The target is the Bacteriophage T5 Orf172 DNA-binding domain-containing protein from Marseillevirus.

Target sequence: MGHVYLVSKPCFAENVVKVGKTESLVCRMRSYGKGATWYRICFTKDCHAKEKEIIKAFSKNFSLVEGNEYFSVSSVEEAIRIFDSTVTCTFTQEEDAPLF

Starting antibody, heavy-chain and light-chain variable domains: VH: DVKLQESGGGLVQPGGSLKLSCAASGFTFSSYSMSWVRQTPEKRLEWVAYISSGGSSTYYPDTVKGRFTISRDNAKNTLYLQMNSLKEDTAMYYCARFKRLPTGDTAMDVWGAGTTVTVSS VL: DIQMTQSPSSLSASLGGKVTITCKASQDIEYFLAWYQHKPGKGPRLLIHYALFLQPGIPSRFSGSGSGRDYSFSISNLEPEDIATYYCLQTFSLPTFGGGTKLEIK

The predicted pose of the binder on its target:
């Protein structure tokens, strides 16, 4: 159980985005700081496997800049489109945790 | 397509009772938790009741707890609000559907147009 | 209960301009904040969820930001259809709304 995400920071070069995963979303968002731009955050049952799928799709479409998670993208809009086509958030409305 | 329609509002005396209905269509009603929200004459929005998709869990703020009862009939795709011991409860009453969103948060994504309740002597 | 302090209570702005509305929570709500638009005769319309994310079909001139206790909502390139009252809602605990902001276009 966890989240996959698409993010940038001011210190990234123009049109560089990061694909990531976390099992502790709020802590992860705090670690990026107030300057981060969160393009997508999606809940998933297996964030490790889902991140690998996204990285594979990004590698087919974009250039790696650093490590295995940073990509120089043609546009953020295209990166979002590929992220969305790869990620299917699957909730049943009843099986989700109660609001309160 | 997705639609909520409230009914049952009207004029009622202090201490009186009224039951509101909300008809749902265009979605699988039994899969969604639901709420009632009211807008006061001062234009403040106030959440007043919540019910889980199966009806097993209900929640209320202290302002209405013990006086209001939310219920649902999933076979009829209908949400209800029984309001008793009415007092400072004049408002436009909306029903709303909760939806679980991709980030895992929940929001009231569909609302009805509301029904007016006036408590006056 | 979590109190939401929304500012300003009303504002007037020119077509094509930008406005910003703020909500401050009485405690950390961890991004569990939504923004709603409300026009007379209709039910509220969900614009933004989880503080940051637009609902499908909502124009990109609407935006949300913030963290912790402090959240902001902005409308750029104001259009006549943006005349409405705007509310924040926290869902970290029992839902509570901000007091609302009535937007007028002069």
């Amino acid at each position: 159980m966890g989240h996959v995400y698409l993010v940038s920071k001011p210190c990234f070069a123009e049109n560089v985005v990061k694909v990531g995963k976390t099992e502790s979303l709020v802590c992860r968002m705090r670690s990026y700081g107030k300057g981060a731009t969160w393009y997508r955050i999606c809940f998933t049952k297996d964030c490790h496997a889902k991140e690998k799928e996204i990285i594979k799709a990004f590698s087919k479409n974009f250039s790696l800049v650093e490590g295995n998670e940073y990509f120089s993208v043609s546009s953020v809009e295209e990166a979002i489109r590929i992220f969305d086509s790869t990620v299917t958030c699957t909730f049943t409305q009843e099986e989700d945790a109660p609001l309160f | 397509d997705v639609k909520l329609q409230e009914s049952g509002g009207g004029l009622v005396q202090p201490g009186g009772s009224l039951k509101l209905s909300c008809a749902a269509s265009g979605f699988t009603f039994s899969s969604y938790s639901m709420s009632w929200v009211r807008q006061t004459p001062e234009k403040r929005l106030e959440w007043v009741a919540y019910i889980s998709s199966g009806g097993s869990s209900t929640y209320y703020p202290d302002t209405v707890k013990g006086r209001f009862t939310i219920s649902r009939d999933n076979a009829k795709n209908t949400l209800y609000l029984q309001m008793n011991s009415l007092k400072e409860d004049t408002a436009m009453y909306y029903c709303a559907r909760f939806k679980r969103l991709p980030t895992g948060d929940t929001a009231m994504d569909v609302w009805g147009a509301g029904t007016t309740v006036t408590v006056s002597s | 209960d979590i109190q939401m302090t929304q500012s300003p209570s009303s504002l007037s702005a020119s077509l094509g301009g930008k406005v910003t509305i703020t909500c401050k929570a009485s405690q950390d709500i961890e991004y569990f904040l939504a923004w709603y638009q409300h026009k007379p005769g209709k039910g509220p319309r969900l614009l933004i969820h989880y503080a940051l994310f637009l609902q499908p079909g909502i124009p990109s001139r609407f935006s949300g930001s913030g963290s912790g206790r402090d959240y902001s909502f902005s409308i750029s390139n104001l259009e006549p259809e943006d005349i409405a009252t705007y509310y924040c809602l926290q869902t970290f605990s029992l839902p509570t709304f901000g007091g609302g902001t009535k937007l007028e276009i002069k």

Every structure and every binding effect described here is computed, not measured, and any of them may be mistaken.

The first candidate carries one mutation, heavy-chain L101I, in CDR-H3 (residues are numbered sequentially along each chain). Binding to the target under L101I is predicted to be badly impaired, so the starting antibody remains the reference. In the reference, L101 only grazes the target's F91, and with isoleucine the model no longer settles on a trustworthy complex. The two side chains are equally greasy and the same size, but isoleucine branches closer to the backbone. That difference in shape may disturb the loop, though the slight contact with F91 doesn't by itself explain so large a loss.

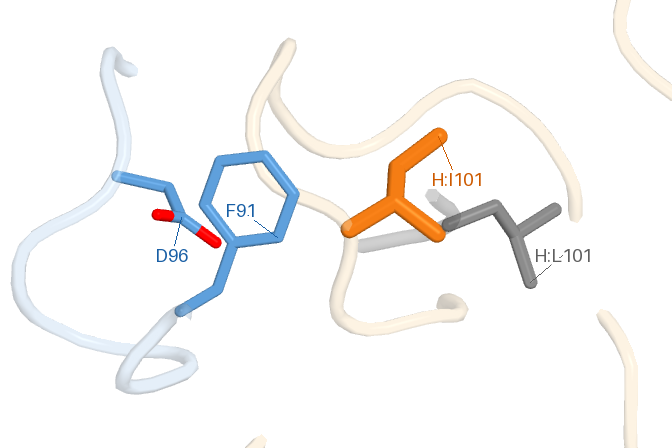
Heavy-chain L101I, with the old side chain in gray, the new one in orange and target residues F91 and D96 in blue; the variant is laid onto the earlier design's pose. Here and below, any dashes link polar atoms that lie close in one sampled model; the text follows the consensus of the predictions, so the two can differ.

The next candidate changes CDR-H2. If heavy-chain Y59L were made, binding of this antibody to the target would probably be more or less untouched, and the reference stays as it is. Y59 packs against the target's F100, and so does L59. Nearby, heavy-chain Y50 picks up P98 and heavy-chain T106 picks up L99, while light-chain L94 lets go of F100. Leucine has no ring or hydroxyl but is still hydrophobic, which is probably enough beside a phenylalanine.

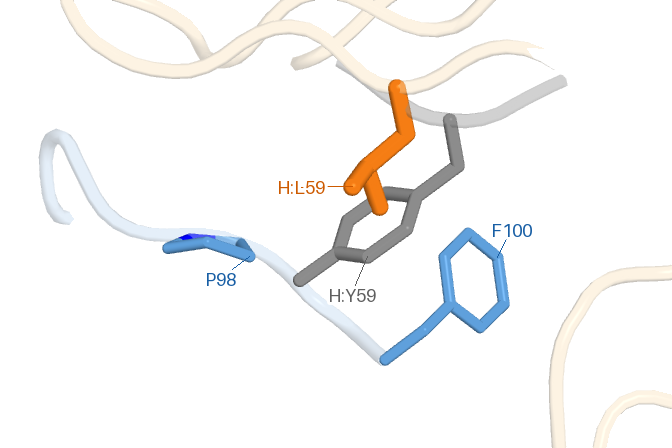
Heavy-chain Y59L beside target residues P98 and F100.

Now two tyrosines change together, one in each chain: heavy-chain Y32F in CDR-H1 and light-chain Y31T in CDR-L1. If the antibody undergoes both, its complex with the target is expected to form far less readily, and the reference is kept. Before the change, heavy-chain Y32 packs on the target's Q93 and light-chain Y31 packs on M29, in a helix. Afterwards neither contact can be placed with any confidence. Y32F removes only a hydroxyl, whereas Y31T swaps a large ring for a small polar side chain, a poorer cover for a methionine. That may matter more, but the pair doesn't separate the two effects.

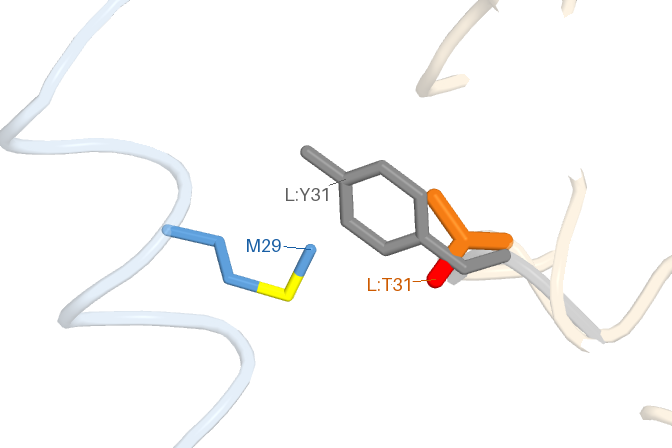
Light-chain Y31T near target residue M29, with the variant laid onto the earlier design's pose.

Three mutations come together in the following candidate: heavy-chain Y50A in CDR-H2, heavy-chain R100K in CDR-H3 and light-chain T91I in CDR-L3. The predicted change in binding is a decrease, and a large one, so the set is not carried forward. Y50 packs on the target's F100, but A50 merely brushes L99 and F100. K100 keeps what R100 had, packing on F91 and a hydrogen bond from its backbone to Q93. I91 trades a faint touch on L99 for one on F100. The whole pose shifts, and heavy-chain S52 and G54 now hydrogen-bond to D96 while S33 packs on L99. Losing the tyrosine's bulk is a plausible cause, though the set can't prove it.

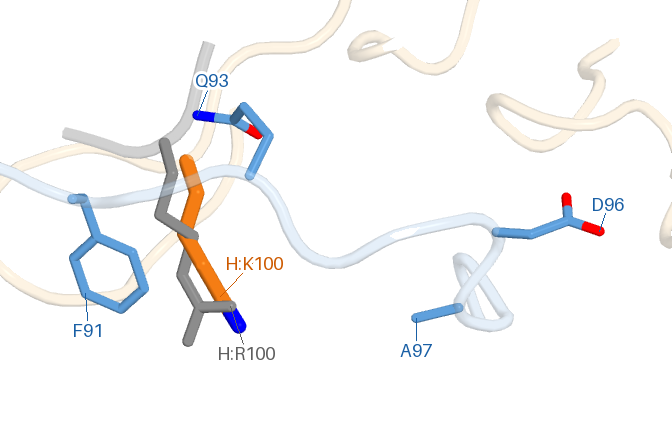
Heavy-chain R100K with target residues F91, Q93, D96 and A97.

A single mutation follows in CDR-L1, light-chain F32K. Its consequence for complex formation with the target is predicted to be a gain, and the antibody with K32 becomes the reference. Neither F32 nor K32 has a steady contact with the target, so the interface doesn't explain the improvement. Lysine is charged and water-loving where phenylalanine is greasy, and it may simply suit an exposed position better, but that is a guess.

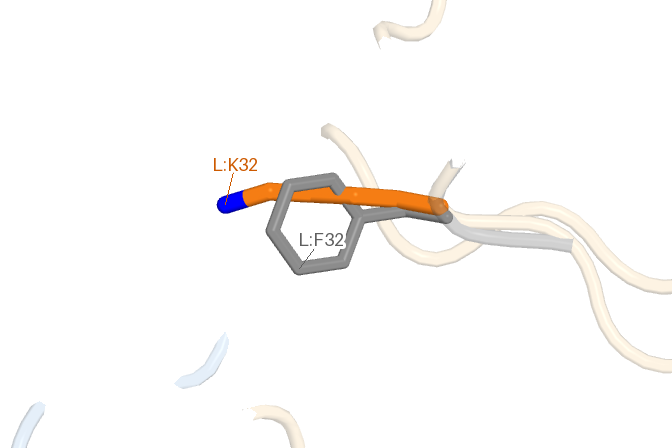
Light-chain F32K, with no target residue close enough to be drawn.

The next candidate alters two neighbors in the same loop, light-chain E30R and Y31F. Set against the reference, the pair is predicted to underperform it, so the reference stands. The new arginine still packs on the target's V26, as E30 did, but it now sits near the target's own R30, and two positive charges repel. F31 keeps M29 and adds V26 and R30. Elsewhere, light-chain L52 and F53 gain M29, while F53 loses R40 and heavy-chain T103 loses I41. The like charges could be the cost, but with two mutations at once this remains open.

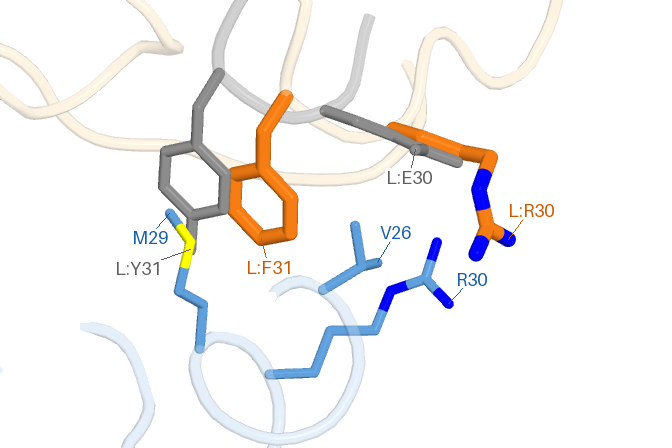
Light-chain E30R and Y31F with target residues V26, M29 and R30.

Three heavy-chain positions change next: S31V in CDR-H1, Y50H in CDR-H2 and T103D in CDR-H3. Binding to the target under this set is predicted to be severely impaired, and the reference is unchanged. In the reference, S31 lightly touches Q93 and E94, Y50 packs on L99 and F100, and T103 packs on I41 while its backbone hydrogen-bonds to H3. None of these survives in a pose the model trusts. Histidine is smaller and more polar than tyrosine, and aspartate puts a charge beside the greasy I41. Either could hurt, and the set doesn't say which does.

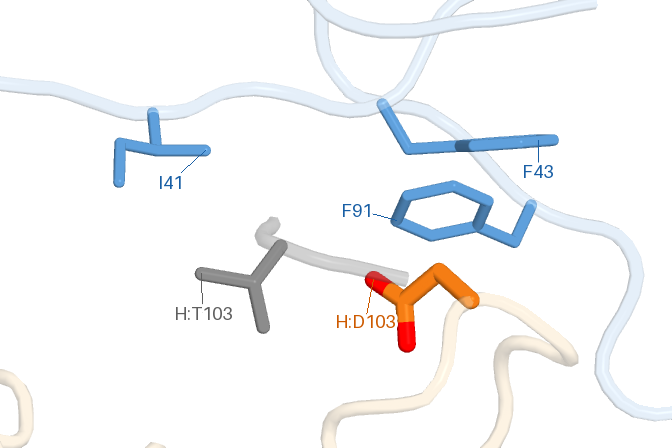
Heavy-chain T103D near target residues I41, F43 and F91, with the variant laid onto the earlier design's pose.

Two heavy-chain positions seen before now change together. If Y59T and L101P were made, binding of this antibody to the target would probably be heavily compromised, so neither is kept. Y59 gives up its packing on F100 and L101 its light touch on F91, and no dependable arrangement replaces them. Proline stiffens the backbone, which may be too much for a loop that also fared badly with isoleucine at 101. Position 59 accepted leucine, but threonine is smaller and more polar, so its share of the loss is unknown.

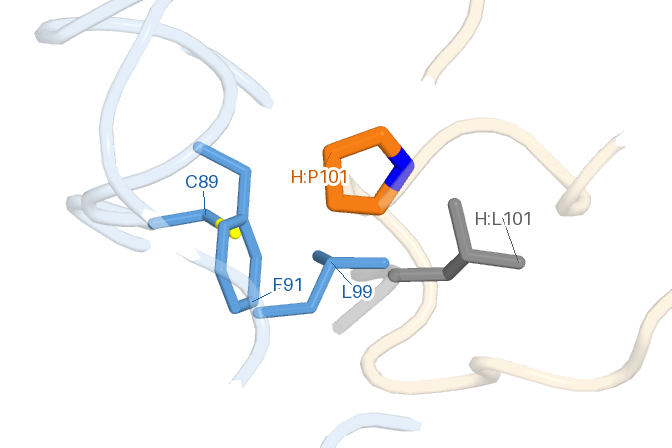
Heavy-chain L101P with target residues C89, F91 and L99.

The following candidate combines heavy-chain S52K in CDR-H2 with light-chain Y31F in CDR-L1 and light-chain F53L in CDR-L2. If the antibody undergoes all three, its complex with the target is expected to form more readily, and this version becomes the reference. S52 gives up a faint touch on D96, and K52 finds no steady partner. F31 packs on V26, M29 and R30, where Y31 reached only M29. L53 holds W38 and I41 but lets go of R40, and light-chain L52 gains M29. A ring without a hydroxyl may suit the greasy V26 and M29, but the credit belongs to the set as a whole.

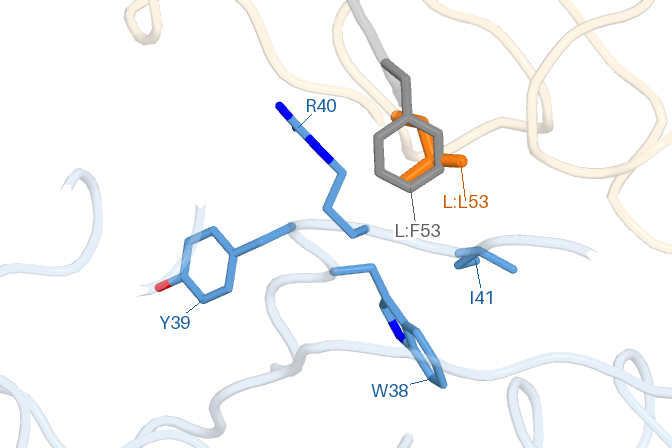
Light-chain F53L with target residues W38, Y39, R40 and I41.

Next comes one mutation in CDR-L3, light-chain L94K. The predicted change in binding is essentially none, so the reference keeps L94. Leucine packs on the target's F100, while lysine scarcely reaches it. A charged side chain is a weaker partner for a phenylalanine, yet the loss seems to cost little, which suggests that this contact is not a critical one.

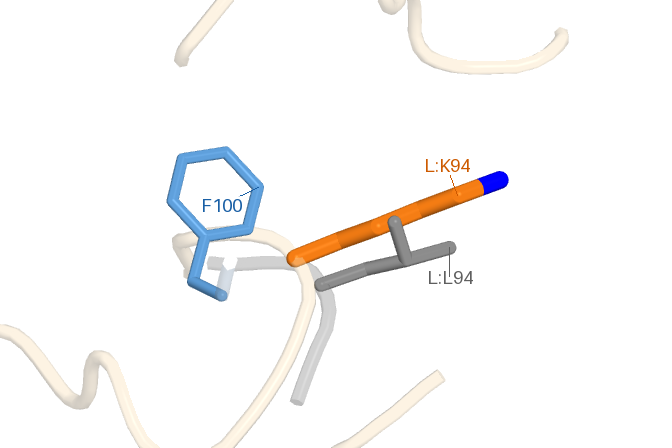
Light-chain L94K beside target residue F100.

Two heavy-chain mutations follow, S31L in CDR-H1 and F98L in CDR-H3. Their joint consequence for complex formation with the target is predicted to be little or no difference, and the reference stays. S31 only skims Q93, whereas L31 packs on E94. F98 also skims Q93, whereas L98 packs on L99. Around them, W47 moves from F100 to L99, Y50 exchanges its packing on F100 for a side-chain hydrogen bond to the backbone of A97, S33 gains a similar bond to A97, and R100 loses its backbone hydrogen bond to Q93. Gains and losses may roughly cancel.

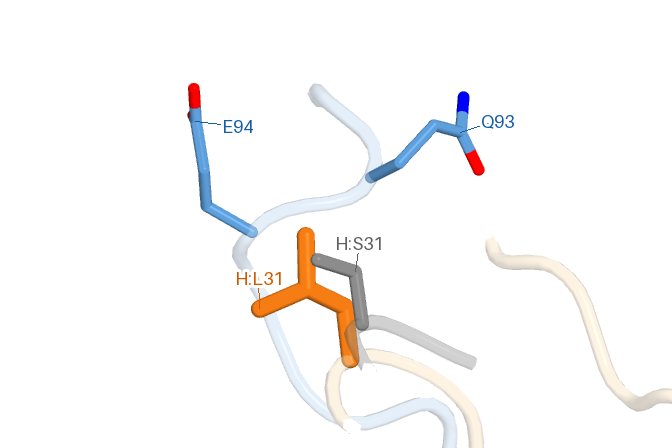
Heavy-chain S31L near target residues Q93 and E94.

Position 59 returns in heavy-chain Y59R. Set against the reference, this candidate is predicted to match it closely, and the mutation is not adopted. In the current reference Y59 has no steady contact, while the side chain of R59 hydrogen-bonds to the backbone of F100. One new bond brings no visible benefit, perhaps because a long, charged side chain gives up freedom and water to make it.

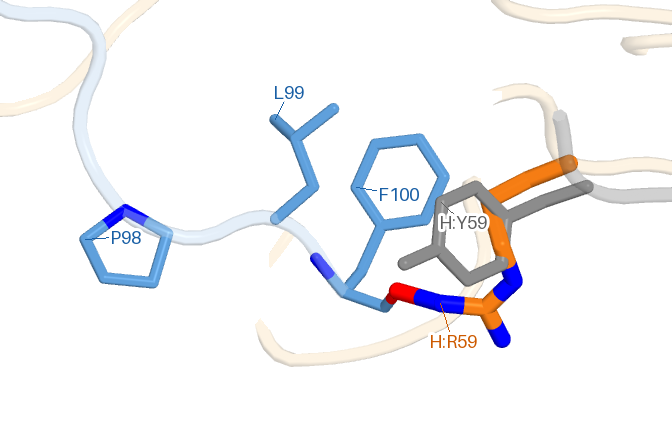
Heavy-chain Y59R with target residues P98, L99 and F100.

Light-chain E30R now appears alone, on a reference that already has F31. Binding to the target under E30R is predicted to be preserved, near enough, and E30 stays. As before, the arginine packs on V26 with its charge close to that of the target's R30. Heavy-chain S31 gains Q93 and F98 gains L99, while Y50 loses F100. The like charges may be offset by these gains. The earlier loss with E30R and Y31F together therefore can't be pinned on either mutation.

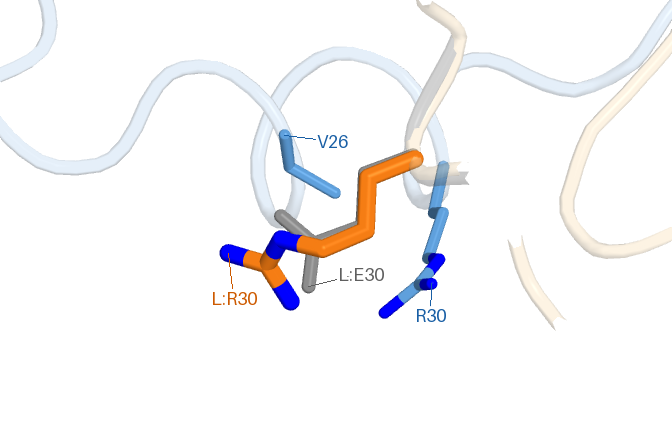
Light-chain E30R with target residues V26 and R30.

The next candidate pairs heavy-chain S33R in CDR-H1 with light-chain L52V in CDR-L2. If both were made, binding of this antibody to the target would probably be improved, and the pair enters the reference. S33 barely meets A97, but the side chain of R33 hydrogen-bonds to that residue's backbone. V52 keeps the packing on M29 and W38 that L52 had, with a slightly smaller side chain. The new hydrogen bond is the clearest change, so it may contribute, but the two mutations were not tested apart.

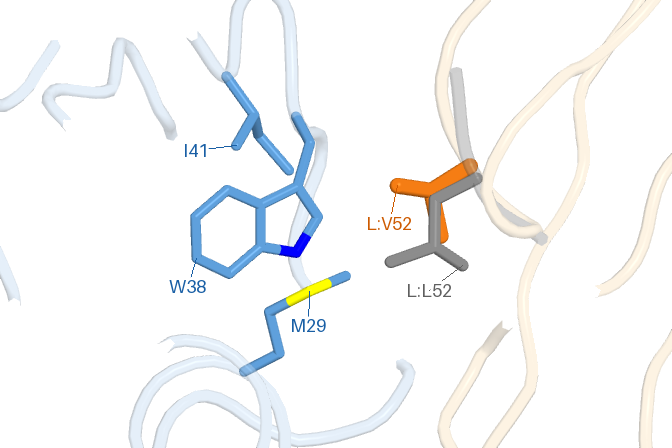
Light-chain L52V with target residues M29, W38 and I41.

Three heavy-chain positions now change at once: Y32K in CDR-H1, with R100M and P102A in CDR-H3. If the antibody undergoes all three, its complex with the target is expected to form about as readily, and the reference is kept. K32 loses the packing on Q93 and only touches E94. M100 still packs on F91 and adds A97, but the backbone hydrogen bond to Q93 and the salt bridge with E95 are gone. A102 keeps the backbone pairing with F43 and packs on C42 instead of C89. Meanwhile R33 turns to E94, packing on it and hydrogen-bonding to it, which may make up for what is lost.

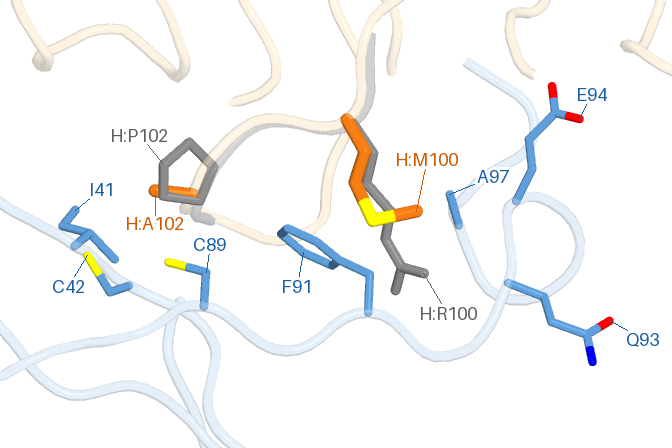
Heavy-chain R100M and P102A with target residues I41, C42, C89, F91, Q93, E94 and A97.

Another candidate changes two light-chain phenylalanines, F31L in CDR-L1 and F92M in CDR-L3. The predicted change in binding is a decrease, so both phenylalanines remain. L31 still packs on V26 and M29 but no longer on R30, and M92 loses a faint touch on F100. Heavy-chain R33 also drops its hydrogen bond to A97, and light-chain E30 its packing on V26. Leucine is smaller than phenylalanine and has no ring, so it may cover this patch less well, though F92M could share the blame.

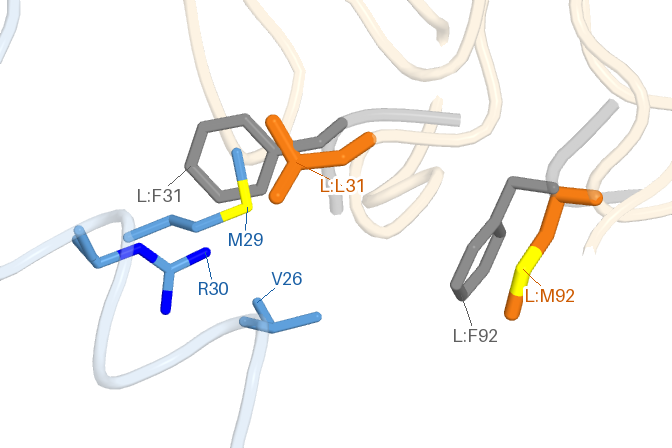
Light-chain F31L and F92M with target residues V26, M29 and R30.

The best design overall is the candidate that brought in heavy-chain S33R and light-chain L52V. It also carries light-chain F32K, Y31F and F53L and heavy-chain S52K, and it is predicted to bind far better than the starting antibody.

Final antibody, heavy-chain and light-chain variable domains: VH: DVKLQESGGGLVQPGGSLKLSCAASGFTFSSYRMSWVRQTPEKRLEWVAYIKSGGSSTYYPDTVKGRFTISRDNAKNTLYLQMNSLKEDTAMYYCARFKRLPTGDTAMDVWGAGTTVTVSS VL: DIQMTQSPSSLSASLGGKVTITCKASQDIEFKLAWYQHKPGKGPRLLIHYAVLLQPGIPSRFSGSGSGRDYSFSISNLEPEDIATYYCLQTFSLPTFGGGTKLEIK

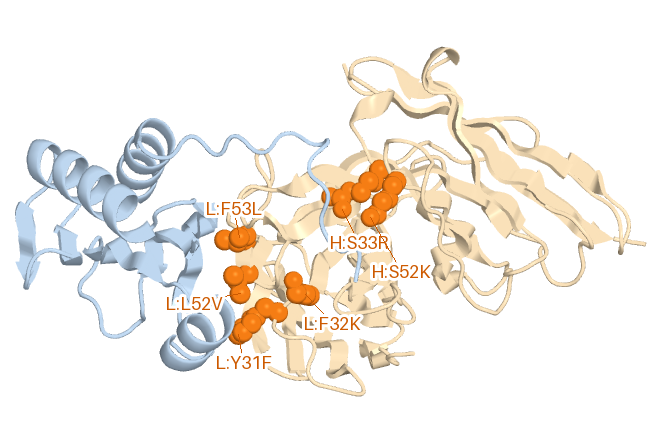
The whole final complex, with the target in pale blue, the antibody in pale orange and the side chains that differ from the start as orange spheres.

What does this target want from a binder? On the light-chain side, the predictions favor a hydrophobic cover for V26, M29, W38 and I41. Phenylalanine at 31 looks the best choice, since threonine and leucine there both appeared in losing pairs, although phenylalanine itself also sat in one losing pair. Valine at 52 and leucine at 53 fill their places well. D28 forms a salt bridge with the target's R30 in the final model, a sensible pairing of charges that no candidate tested.

On the heavy-chain side, the predictions favor keeping L101, the clearest lesson of all, because the isoleucine swap alone was expected to do great harm. Tyrosine at 50 is worth keeping beside L99 and F100, since alanine and histidine both came in sets that fared very badly. Arginine at 33 can reach the backbone of A97, and arginine at 100 pairs with the acidic E95, although a set that included R100M held its ground. Heavy-chain 59 and light-chain 94 look forgiving: 59 took leucine or arginine, and 94 took lysine, with little change.

The things to avoid are reshaping the loop at heavy-chain 101, shrinking the side chains at heavy-chain 50 or light-chain 31 and, more tentatively, placing an acid at heavy-chain 103 beside I41. Light-chain F32K is a reminder that a helpful mutation need not touch the target at all.